Client: The target is a (2Fe-2S) ferredoxin domain-containing protein from Bacillota, with this sequence: MISIEVCVGSSCHLKGARDVIDAFNNEIKHHGLERKVFLTGAFCLGKCLNGVTIKIDDELILEVTPEIVPDIFQSRVLDVLGV

The starting minibinder is: QSQQEIYDFFMYAVNFINEVFRRNGLPERPFVAGPELESMAEAMARYADTVRNNADAILDGIKDEDDKSRFRFARNMIFKGHREILKLLQ

Modelled complex:
């Protein structure tokens, strides 16, 4: 089980967070990984200056946009799971 | 996490889930709670129970697979907010 948490709670990033959530949901669905990836929101992590912050297991990734989600999913989910 | 941070997080989830309900012609479910910690925790528990108990019917009423994913995401946030408020009561 890989945990992906998307930071929410800053009004300046609420729309951006939804777009990132949608991008991760699409990747999970496309690869059939609904049982191996847990996607949820995270409390504000205090790093909302330059985009959406996510946490994958124990690692923070800053400045996430929907456009880079497939690359993150490849390196942090698909490669880790060996798929 | 402070009570205010948990409330803000929970309200994000409530607003998000109600957008899904509205898009799909389902009854919206407002969150109403008093400001005291125990009152808020009890209201969050009731809201979470309502979402949990109606999840299958809600999912059956959603046609769009993307909206089903959004519902599941918001539901998980509602459960997380409830768990976090309970930690403040301990």
């Amino acid at each position: 089980m890989i945990s992906i948490e998307v930071c929410v709670g800053s009004s300046c990033h609420l729309k951006g967070a939804r777009d990132v959530i949608d991008a991760f949901n699409n990747e999970i669905k496309h690869h059939g990984l609904e049982r191996k990836v847990f996607l949820t929101g995270a409390f504000c992590l205090g790093k909302c200056l330059n985009g959406v912050t996510i946490k994958i297991d124990d690692e923070l990734i800053l400045e996430v946009t929907p456009e880079i989600v497939p690359d993150i999913f490849q390196s942090r989910v698909l490669d880790v799971l060996g798929v | 996490q402070s009570q205010q941070e948990i409330y803000d997080f929970f309200m994000y989830a409530v607003n998000f889930i109600n957008e899904v309900f509205r898009r799909n012609g389902l009854p919206e479910r407002p969150f109403v709670a008093g400001p005291e910690l125990e009152s808020m925790a009890e209201a969050m528990a009731r809201y979470a129970d309502t979402v949990r108990n109606n999840a299958d019917a809600i999912l059956d009423g959603i046609k769009d697979e993307d909206d089903k994913s959004r519902f599941r995401f918001a539901r998980n946030m509602i459960f997380k907010g409830h768990r976090e408020i309970l930690k403040l009561l301990q």

Consultant: All structures and binding effects here come from computation rather than measurement.

Client: Does a variant with R70L, F73L and N76A gain or lose affinity against the start?

Consultant: It loses predicted affinity. In the binder's third helix, R70 forms a salt bridge with target D22, F73 covers target I21, L39, T40 and G41, and N76 meets target F38. The replacements remove a charge and shrink two side chains. No reliable pose emerges, and their effects can't be separated.

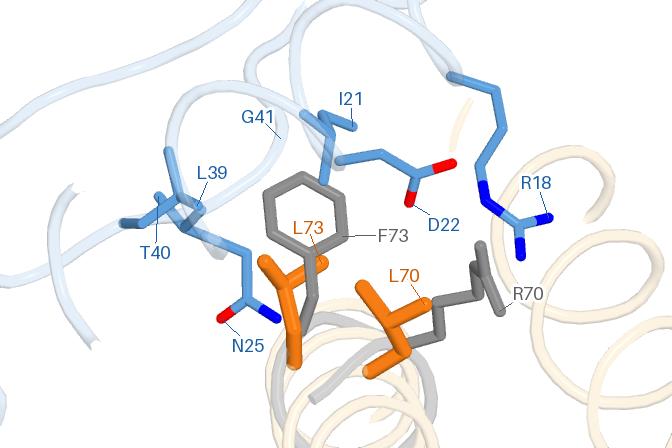
F73L and R70L near target I21, D22 and L39 to G41, with old side chains gray, new ones orange and target residues blue. The close-ups each come from a single predicted structure, whose polar contacts are dashed; a bond that most other predictions lack is treated as absent in the text.

Client: Rate F9M: helps, hurts or neutral?

Consultant: It hurts predicted binding. F9, in the first helix, lies against target V8, G41, A42 and F43. Flexible methionine probably fills that patch less well than a flat ring, though the variant's placement is uncertain.

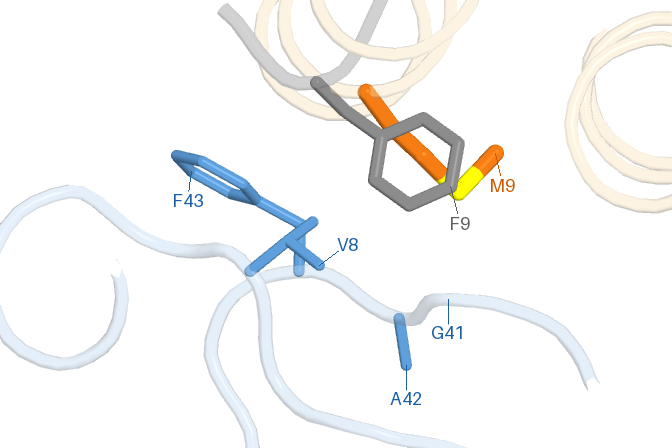
F9M beside target V8, G41, A42 and F43.

Client: Does E5F leave binding unchanged?

Consultant: No, computed binding goes down. The binder's E5, in the first helix, only grazes target F43. With no dependable pose for the variant, the cause is unclear.

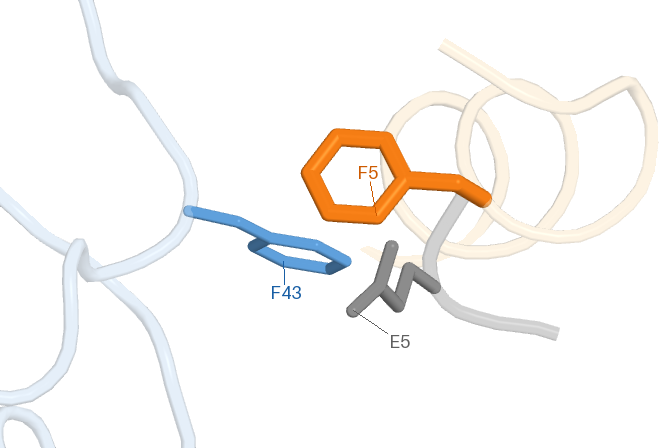
E5F near target F43.

Client: Verdict on K80S?

Consultant: Strongly detrimental in the predictions. From the third helix, K80 makes a salt bridge with target E5, hydrogen-bonds to the target's G41 backbone and leans on its F43. The variant can't be placed reliably, but serine lacks both the charge and the reach for those jobs.

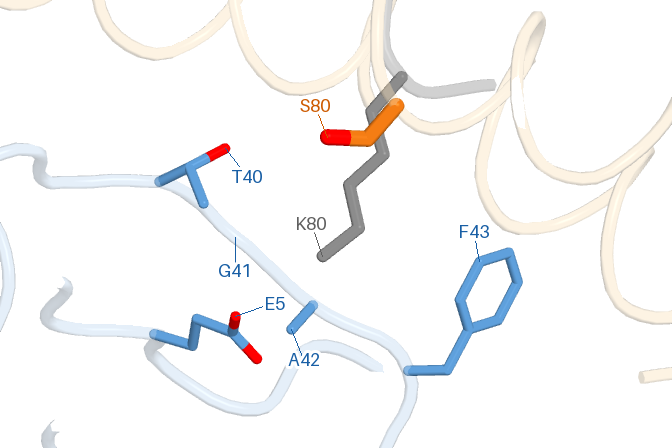
K80S with target E5 and T40 to F43.

Client: Is binding lower or higher after Y12L, S69K and N76A?

Consultant: Much lower, as modelled. Y12, in the first helix, touches target V8 and L14, while S69, in the third, meets target N25. Losing the ring, lengthening residue 69 or trimming N76 beside target F38 could each matter, and the pose is unresolved.

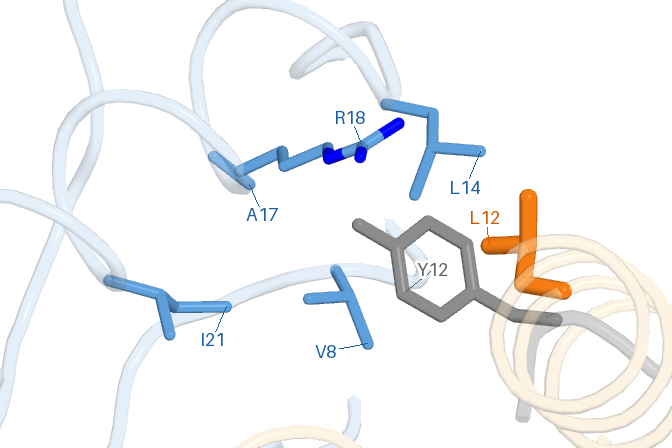
Y12L near target V8, L14, R18 and I21.

Client: Does Y12P gain or lose affinity?

Consultant: It loses predicted affinity, with no trustworthy pose. Proline removes the ring that meets target V8 and L14, and may also distort the helix.

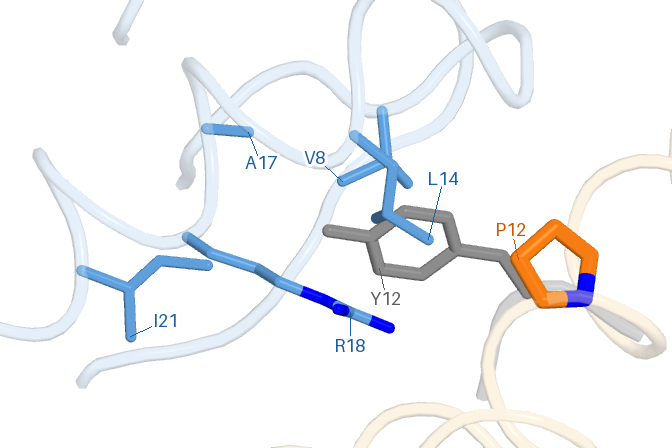
Y12P near target V8, L14, R18 and I21.

Client: Do Q1M, F73M and E84Y together help or hurt?

Consultant: They hurt predicted binding badly. Q1 at the binder's tip and E84 in the third helix both touch target F43, and F73 spans target I21 and the L39 to G41 strand. Losing that ring is a plausible cause, but nothing isolates it, and the new contacts are uncertain.

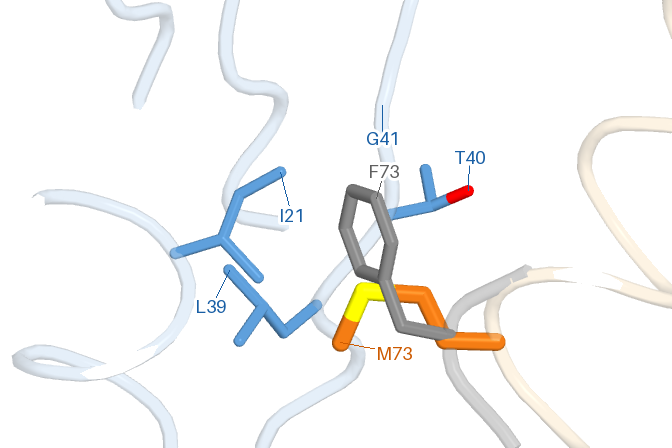
F73M beside target I21, L39, T40 and G41.

Client: Does F9L leave binding unchanged?

Consultant: No, modelled binding falls. Leucine keeps target A42 and F43 but misses V8 and G41. The binder's D8 picks up target F43, while its Q1, I6 and K80 lose that contact. Hydrophobicity alone seems insufficient here.

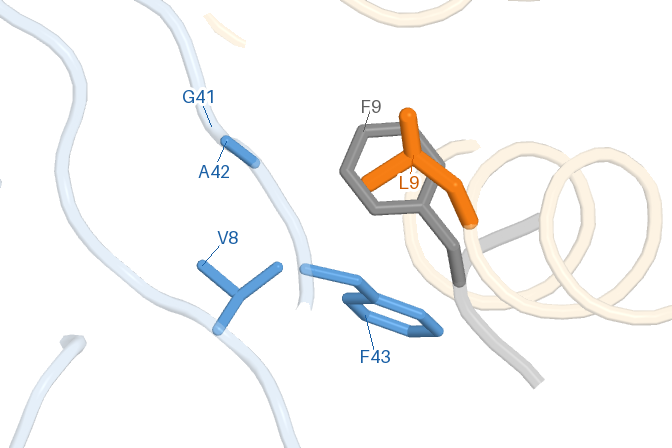
F9L with target V8, G41, A42 and F43.

Client: Verdict on E5L, Y12K and R70E?

Consultant: Detrimental, by prediction. Residue 5 has little target contact to lose, but K12 puts a charge where a ring meets target V8 and L14, and E70 turns target D22's partner negative. Either could hurt, though no convincing pose emerges. The start remains the working design.

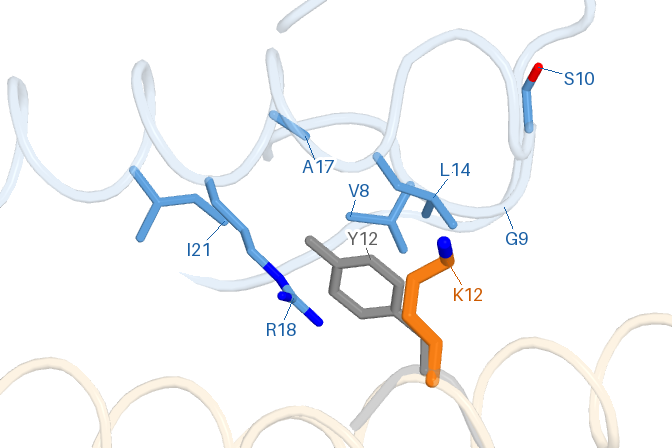
Y12K, with the variant laid onto the earlier design's pose, near target V8, L14 and R18.

Client: Is binding lower or higher after M77I?

Consultant: Far lower, as computed. M77, in the third helix, rests against target G41. Glycine leaves the backbone exposed, and branched isoleucine may fit there poorly. That is an inference, since the pose is in doubt.

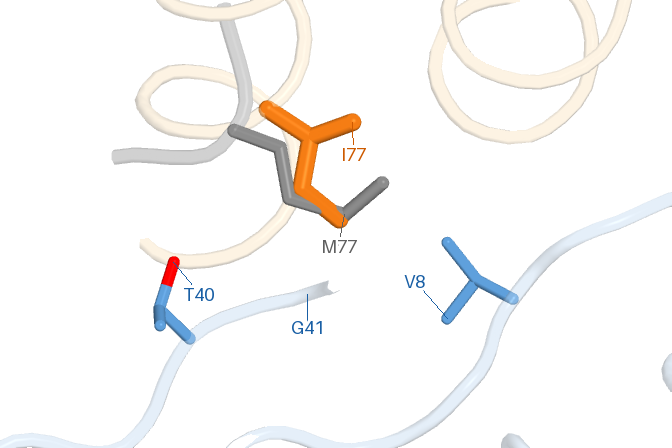
M77I near target V8, T40 and G41.

Client: Does F16M gain or lose affinity?

Consultant: It gains predicted affinity and becomes the working design. Both side chains reach from the first helix to target R18. Methionine may adapt better to the long arginine, but the contacts alone don't explain the gain.

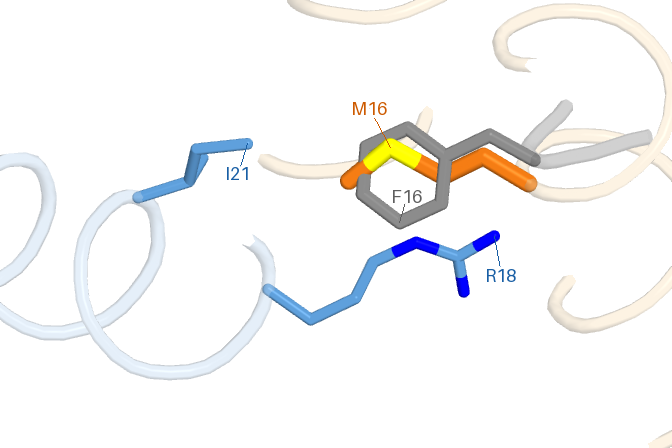
F16M beside target R18 and I21.

Client: Rate F9Y, Y12W and N15S together.

Consultant: They hurt predicted binding. Y9 keeps the old ring's contacts and adds a hydrogen bond to the target's G41 backbone. Y12 now touches target V8 and R18 and hydrogen-bonds to R18; W12 extends to target L14 and I21 but loses that bond. S15, also in the first helix, brushes target R18, where N15 has no steady contact. The lost bond may matter, but no replacement is isolated.

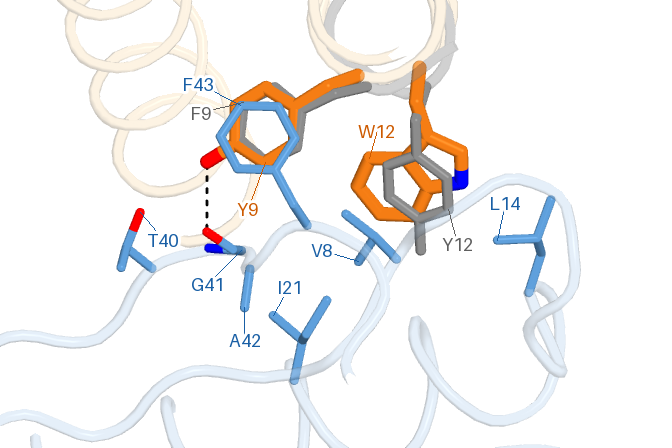
F9Y and Y12W with target V8, L14, I21 and G41 to F43.

Client: Does V20I leave binding unchanged?

Consultant: No, predicted binding rises sharply, and this becomes the working design. Neither side chain at this first-helix position steadily touches the target, so contacts offer no explanation. The extra carbon might improve the binder's internal packing.

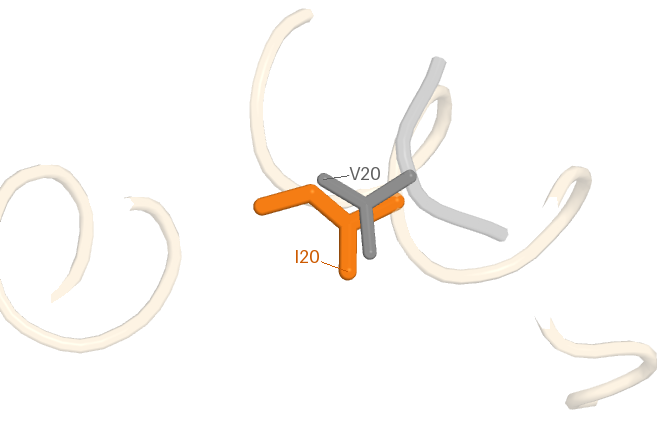
V20I, with no target residue close enough to be drawn.

Client: Verdict on Q1M, S69P and F73Y?

Consultant: Very detrimental in the model, with no credible pose. Q1 touches target F43, S69 meets target N25, and F73 covers target I21 and the neighboring strand. Proline could bend the third helix, or tyrosine's hydroxyl could be awkward to bury.

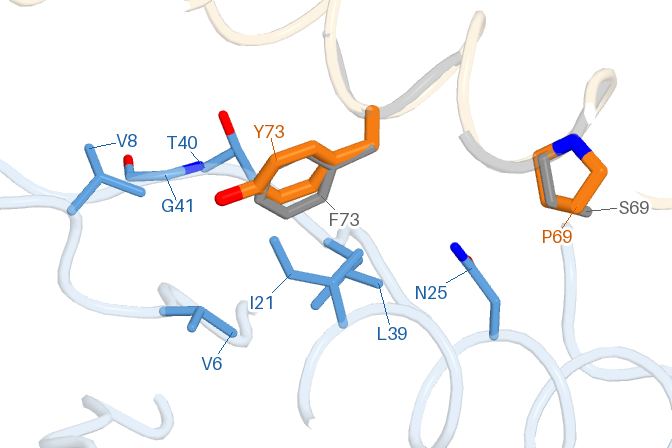
F73Y and S69P near target V6, V8, I21, N25 and L39 to G41.

Client: Is binding lower or higher after N76H?

Consultant: Lower, by prediction. In the working design, N76 touches target F38 and hydrogen-bonds to the target's L39 backbone. Histidine keeps F38 but bonds to target T40 instead, and the binder's M77 loses target V8. The small amide seems better matched to this strand.

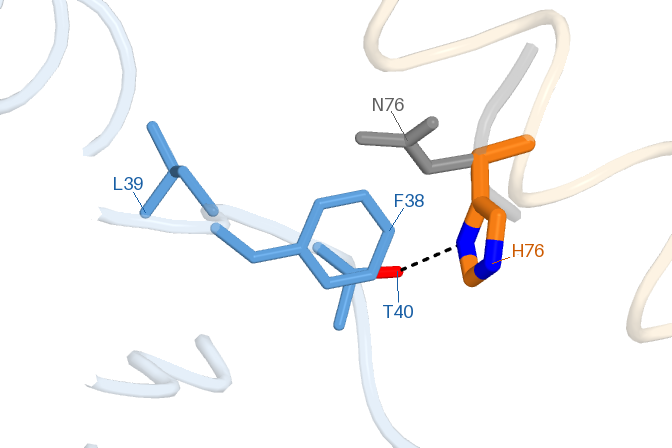
N76H beside target F38, L39 and T40.

Client: Does a variant with V32E, M44I and S69G gain or lose affinity?

Consultant: It gains predicted affinity and is carried forward. Residues 32, in a loop, and 44, in the second helix, have no steady target contact before or after. G69 trades serine's contact with target N25 for a hydrogen bond from its backbone. The binder's F73 gains target V6 and V8, and Y12 gains L14, while M77 loses V8. Glycine may allow a closer approach, but the credit belongs to the trio.

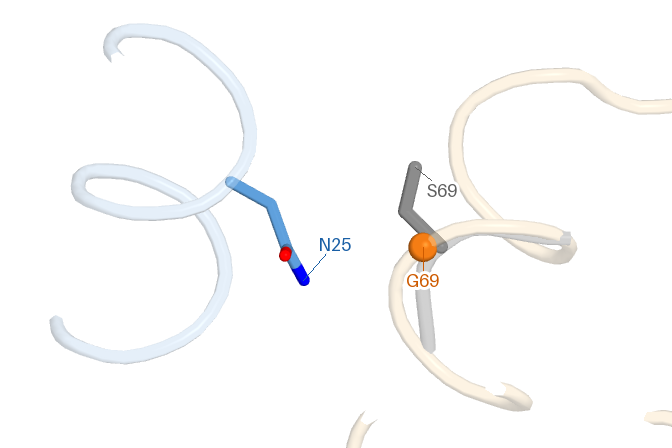
S69G beside target N25.

Client: Does E19A help or hurt?

Consultant: It hurts modelled binding. Alanine removes the first helix's salt bridge with target R18. The binder's Y12 and M16 also lose that arginine, and its positively charged R23 ends up nearby. E19 probably holds R18 in place for its neighbors.

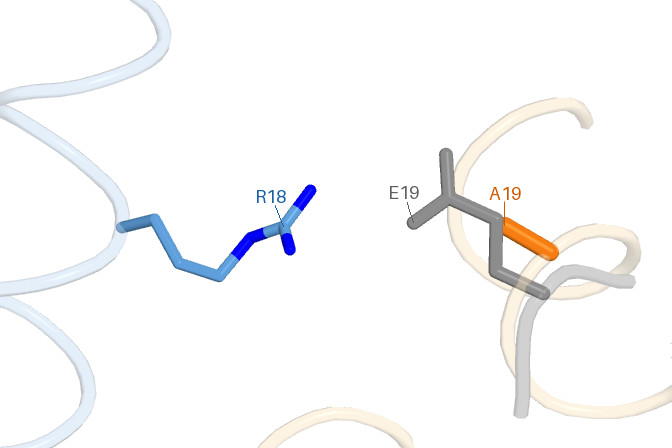
E19A near target R18.

Client: Does M77Y leave binding unchanged?

Consultant: No, computed binding drops steeply. Tyrosine keeps methionine's contact with target G41 and its backbone hydrogen bond to target T40, and adds V8. But binder I6, F9 and Y12 lose target F43, V8 and L14, respectively. The bulky ring may displace the first helix.

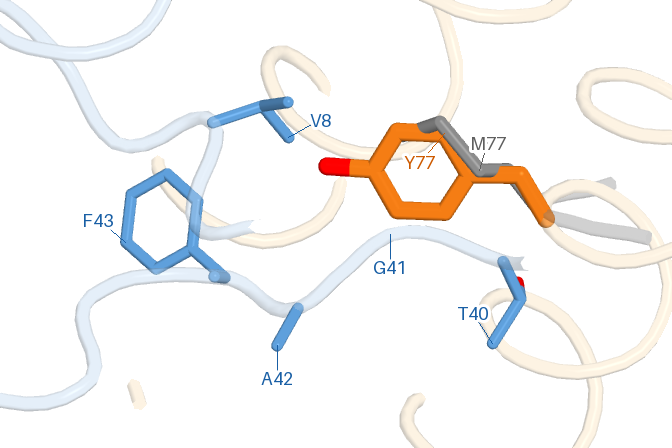
M77Y with target V8 and T40 to F43.

Client: Verdict on I6Q?

Consultant: Detrimental, as predicted by the model. I6, in the first helix, lies against target F43, whereas polar glutamine finds no steady partner. The binder's Y12 gains F43 but loses its hydrogen bond to target R18, Q1 loses F43, F9 loses target V8, and D66 approaches the like-charged target D22. Isoleucine seems to steady the whole arrangement.

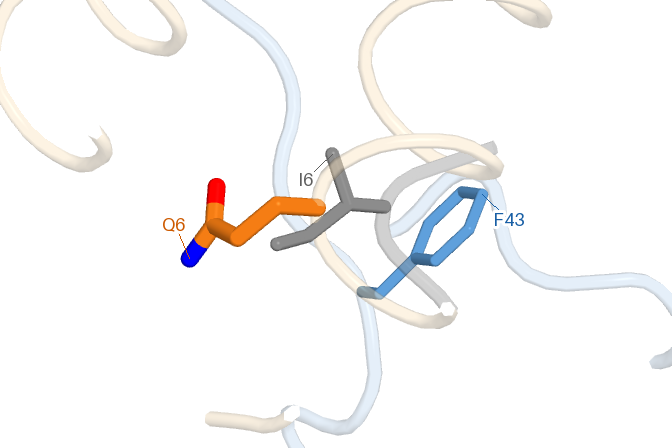
I6Q near target F43.

Client: Which design is best overall?

Consultant: The one carrying F16M, V20I, V32E, M44I and S69G. It is predicted to bind far better than the start, with a confidently modelled interface: QSQQEIYDFFMYAVNMINEIFRRNGLPERPFEAGPELESMAEAIARYADTVRNNADAILDGIKDEDDKGRFRFARNMIFKGHREILKLLQ

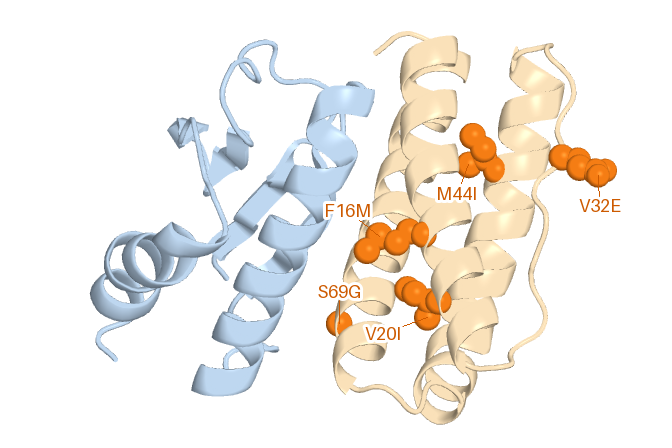
The whole final complex, with the target pale blue, the binder pale orange and side chains that differ from the start as orange spheres.

Client: What does this target want from a binder?

Consultant: The predictions favor hydrophobic cover for the target's V8 and G41 to F43, from isoleucine at binder position 6, phenylalanine at 9 and slender methionine at 77. Phenylalanine at 73 covers target I21 and the adjoining strands, though it is only ever replaced alongside other residues.

On the polar side, they favor lysine at 80 for target E5 and the G41 backbone, asparagine at 76 for the target's L39 backbone, and Y12, M16 and E19 around target R18. The best design also keeps R70 opposite target D22 and has glycine at 69 beside target N25, neither tested alone. Away from the target, isoleucine is strongly favored over valine at 20.

They argue against dropping the ring at 9, branching or enlarging 77, making 6 polar, putting proline at 12 and removing the charges at 19 or 80. Added contacts are no guarantee of better predicted binding, especially when neighboring residues lose theirs.